Q: What surface does the binder cover? The target is an intracellular proteinase inhibitor BsuPI domain-containing protein from Bacillaceae, and the binder is a 77-residue minibinder.

Target sequence: MGLEAKLTYSESGPDSVMLHFVVENNSDASEMVTFRSGQRYDYILYRDGVRIEQFSEGKMFTMIYEEIMVEPGQELSFDIPLKDLQPGRHKVIVWLADSAWPGVRDRLEFDI

Starting binder sequence: GKSLKDAFIAFVVNLFLYYAKKNPKKAALFINLIHEALVKIFGDNEPGFTLKEMVEIMRKMSKEDFYSIYKKVFIEN

A: It covers a patch of loops, chiefly the target's stretch from M60 to M63, along with G38. Binder residues F16, I31, F49, L51 and M54 gather around target M60. In a binder loop, P47 and F49 form backbone hydrogen bonds with target T62 and M60, respectively. All structures and effects on binding here are computed estimates, plausible but unmeasured.

Q: The first step swaps the binder's glycine at 48 for leucine, G48L. What happens?

A: Predicted affinity decreases sharply. G48 sits between those hydrogen-bonding loop residues and only grazes target K59, M60 and F61. With leucine, the binder has no reliable placement on the target. A branched aliphatic side chain may fit this loop poorly, though that is an inference.

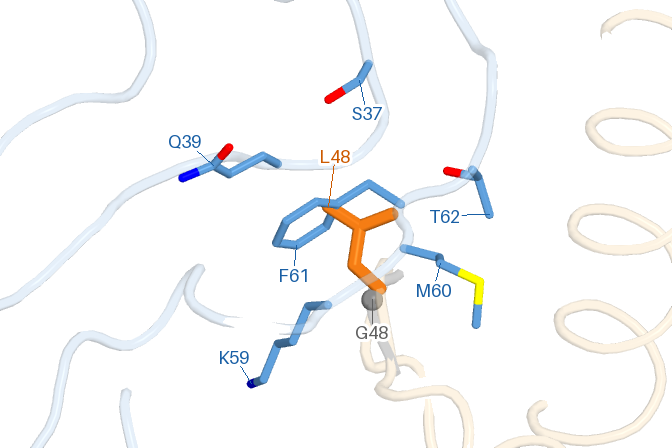
G48L laid onto the earlier design's pose, with the old side chain gray, the new one orange, and target residues including K59, M60 and F61 blue. The close-ups each come from a single predicted structure, whose polar contacts are dashed; the text goes by what most predictions agree on, which may be fewer bonds.

Q: What about lysine at the same position, G48K?

A: This decreases predicted affinity relative to the start, though by less than leucine does. Glycine's light contacts give way to an uncertain binding arrangement. Lysine is flexible, but its positive charge might be unwelcome near target K59.

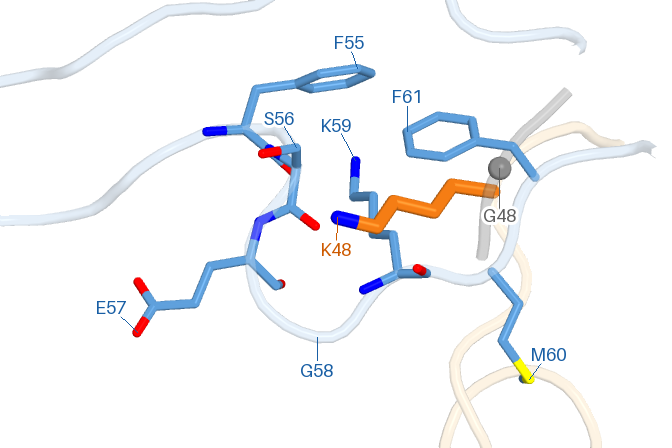
G48K laid onto the earlier design's pose, with target residues including F55, K59, M60 and F61.

Q: And F49A, next door in the binder loop?

A: Predicted affinity decreases. F49 lies against target M60 and hydrogen-bonds to its backbone, whereas the alanine variant cannot be placed with confidence. Alanine could in principle make the same backbone bond, so the likely cost is the missing ring, a good nonpolar partner for methionine.

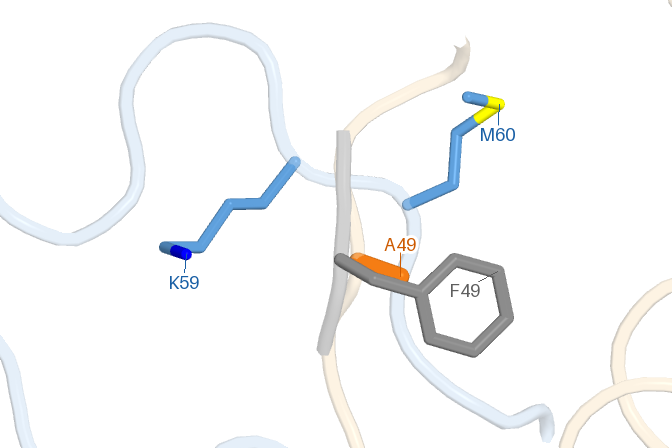
F49A beside target K59 and M60.

Q: What does A28V do in the binder's second helix?

A: It decreases predicted affinity, so the start remains the best design so far. A28 rests its methyl group against target M63, and with valine no clear bound position emerges. There may be too little room here for a larger, branched side chain.

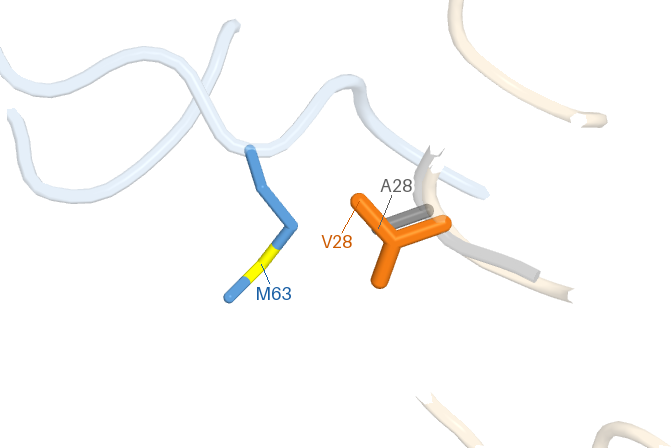
A28V beside target M63.

Q: Back in the binder loop, how does G48Y fare?

A: Predicted affinity increases, making this the best design so far. Where glycine only brushed the surface, tyrosine lies against target F55, K59 and F61. Its flat ring plausibly suits both the phenylalanines and the hydrocarbon stem of the lysine. Elsewhere, binder P47 gains a hydrogen bond from its backbone to target T62, while binder M54 loses contact with target M60.

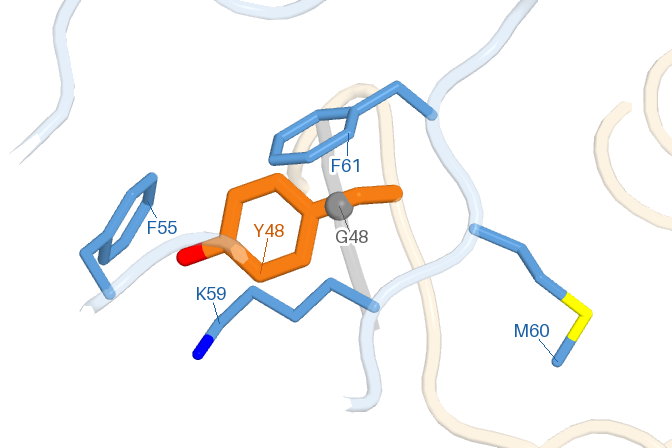
G48Y with target F55, K59, M60 and F61.

Q: With Y48 carried forward, what comes of A28G?

A: An increase in predicted affinity, so G28 joins Y48 in the best design so far. Alanine sat against target M63, which glycine hardly reaches. Reduced contact does not itself explain a gain. Taken with the valine result, it suggests that less bulk here lets the helix settle more comfortably beside target M63.

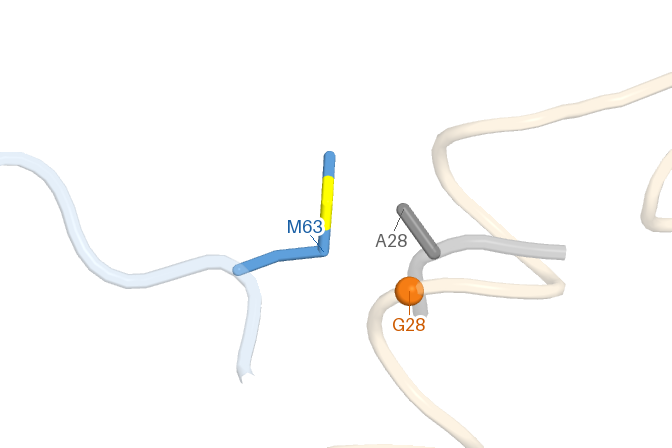
A28G next to target M63.

Q: One turn along that binder helix, what is the effect of N32D?

A: Predicted affinity decreases steeply. In the best design so far, N32 both touches target M63 and hydrogen-bonds to its backbone. Aspartate keeps a hydrogen bond to that backbone but loses the close packing. It also replaces a neutral amide, able to donate and accept hydrogen bonds, with a charged acceptor that may be costly to shield from water.

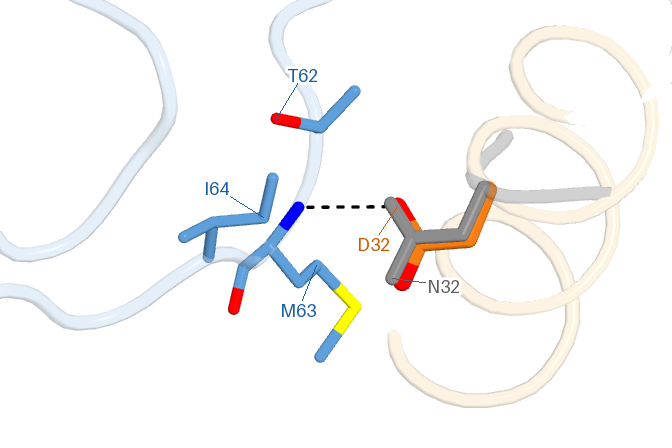
N32D with target T62, M63 and I64.

Q: And tyrosine there, N32Y?

A: Here too the decrease in predicted affinity is large, and N32 stays. In place of asparagine's hydrogen bond and snug contact with target M63, there is no dependable model of the complex. The ring is probably too big for a spot where a short amide reaches the target backbone.

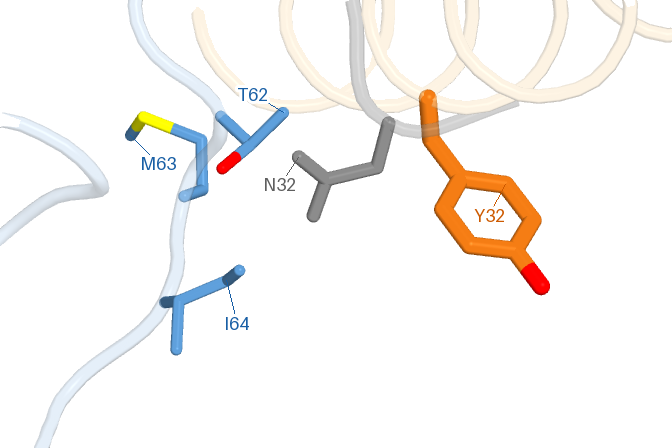
N32Y with target T62, M63 and I64.

Q: Suppose the binder keeps G28 and returns to glycine at 48, Y48G?

A: Predicted affinity decreases. The ring's packing against target F55, K59 and F61 disappears, leaving faint contact with target M60 and F61. Binder P47 also loses the hydrogen bond to target T62 that arrived with tyrosine. This reversal supports the value of Y48 with either alanine or glycine at 28.

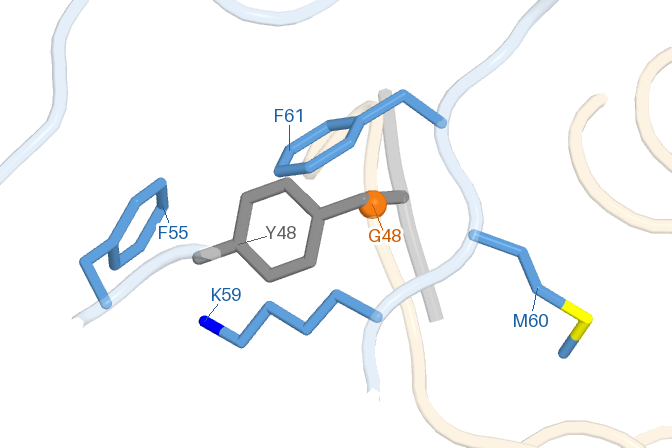
Y48G with target F55, K59, M60 and F61.

Q: How does isoleucine compare, in the swap Y48I?

A: It greatly decreases predicted affinity. Tyrosine has a defined seat on target F55, K59 and F61, but the isoleucine variant finds no convincing way to dock. Being hydrophobic seems insufficient, and branching right beside the backbone may strain the loop.

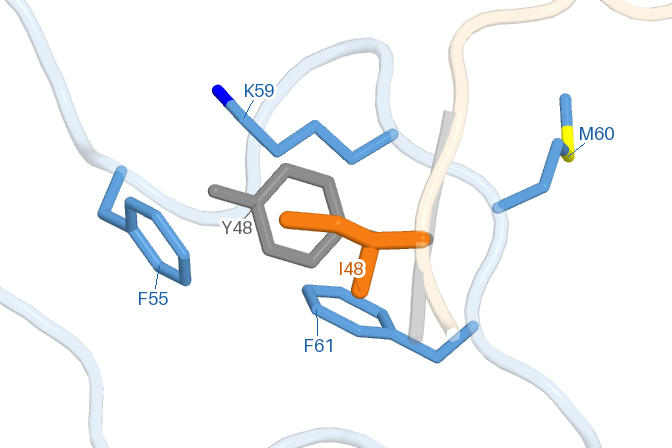
Y48I alongside target F55, K59, M60 and F61.

Q: What if the binder's F49 gains a hydroxyl, as F49Y?

A: Predicted affinity decreases by a wide margin. Phenylalanine supplies packing and a backbone hydrogen bond at target M60, while the tyrosine variant's position is uncertain. The hydroxyl may crowd the nonpolar cluster around that methionine, or be buried there without a partner.

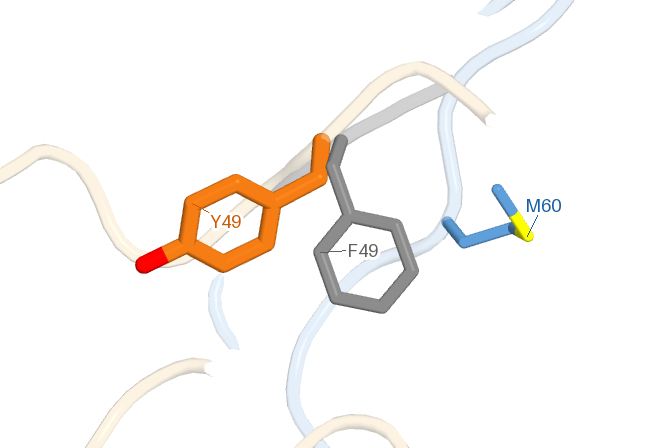
F49Y beside target M60.

Q: And tryptophan, F49W?

A: Again there is a large decrease in predicted affinity. Phenylalanine's contacts with target M60 give way to an unresolved interface. Since alanine, tyrosine and tryptophan all fall short, this position appears to need phenylalanine's particular size and wholly nonpolar ring.

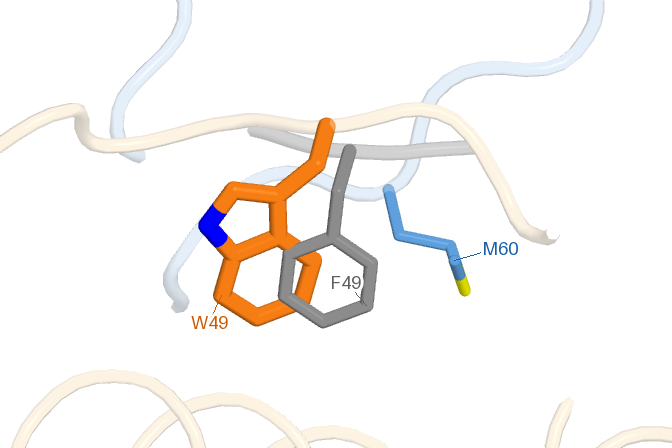
F49W beside target M60.

Q: In the binder's second helix, what follows from I31Y?

A: Predicted affinity decreases strongly. I31 is another of the side chains touching target M60, and with tyrosine the binder has no trustworthy placement. A long, rigid ring could overfill the space that methionine occupies.

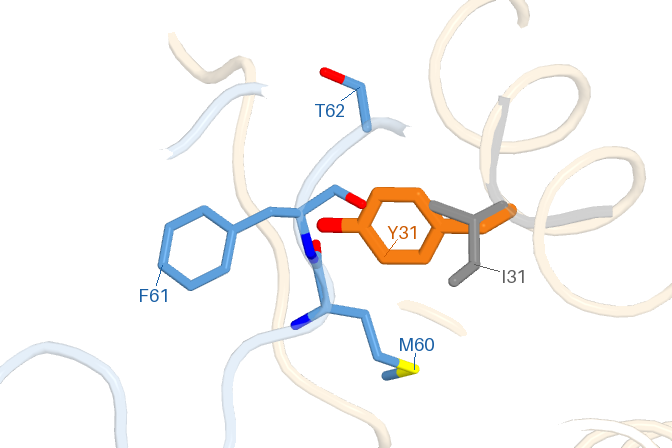
I31Y laid onto the earlier design's pose, with target M60, F61 and T62.

Q: What about glutamine at that position, I31Q?

A: The swap decreases predicted affinity, so I31 is retained. Glutamine preserves the contact with target M60 and even adds a hydrogen bond to the backbone of target F61, so the contacts alone do not explain the loss. Perhaps taking a polar amide out of water and into nonpolar surroundings costs more than the bond repays.

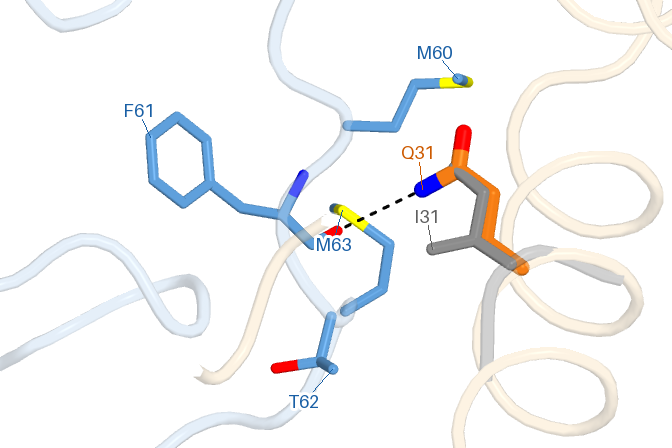
I31Q with target M60, F61, T62 and M63.

Q: How does Y48L turn out in the binder loop?

A: Predicted affinity decreases heavily. Tyrosine's fit against target F55, K59 and F61 has no clear counterpart, because the leucine variant cannot be positioned reliably. Leucine has now fared badly against both glycine and tyrosine, suggesting that shape matters more here than simply adding nonpolar bulk.

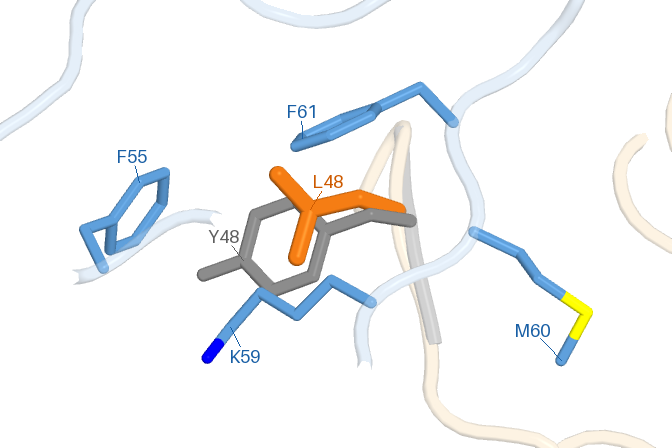
Y48L with target F55, K59, M60 and F61.

Q: And the step L38K, farther along the binder's second helix?

A: Predicted affinity increases greatly, and K38 is kept. Neither leucine nor lysine makes a lasting contact with the target. At the interface, binder P47 now nestles against target T62 and gives up the extra hydrogen bond to it, while keeping their backbone pairing. These shifts do not readily explain so large a gain. Lysine might suit the binder's own surface or fold better, but that is conjecture.

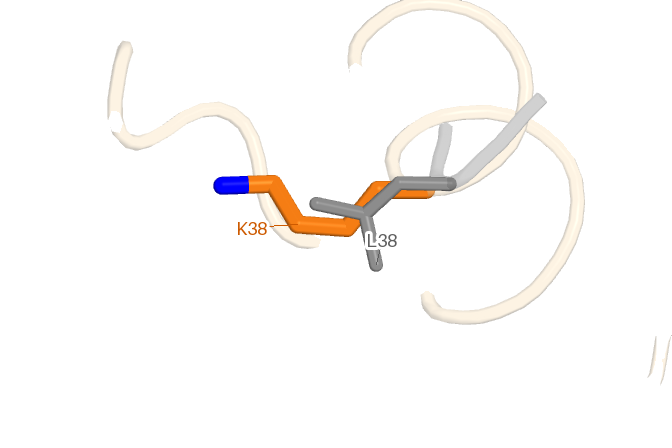
L38K, with no target residue near enough to be drawn.

Q: Which design is best overall?

A: The one combining A28G, L38K and G48Y. Its predicted affinity is far above that of the start, and its interface is modelled with confidence.

Final binder sequence: GKSLKDAFIAFVVNLFLYYAKKNPKKAGLFINLIHEAKVKIFGDNEPYFTLKEMVEIMRKMSKEDFYSIYKKVFIEN

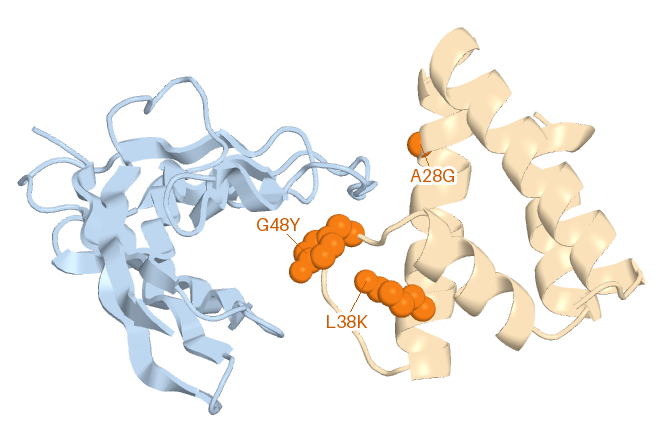
The whole final complex, with the target pale blue, the binder pale orange, and the side chains that differ from the start as orange spheres.

Q: So what does this target want from a binder?

A: The predictions favor a close-fitting, nonpolar pocket for target M60, formed in the final design by binder F16, I31, F49, L51 and M54. Of these, only 31 and 49 are varied, and they do best as isoleucine and phenylalanine. Larger or more polar side chains decrease predicted affinity at both, as does removing the ring at 49.

They also favor hydrogen bonds along the target's loop backbone, from binder F49 to target M60, binder P47 to target T62, and the short, neutral amide of binder N32 to target M63. Binder H35 adds contact with target T62. Aspartate and tyrosine are best avoided at binder position 32.

At binder position 48, the preference is for a tyrosine ring against target F55, K59 and F61, with leucine, isoleucine and lysine all faring worse than glycine. Finally, the predictions favor minimal bulk at binder position 28, beside target M63, and lysine over leucine at binder position 38, even though it lies outside the contact surface.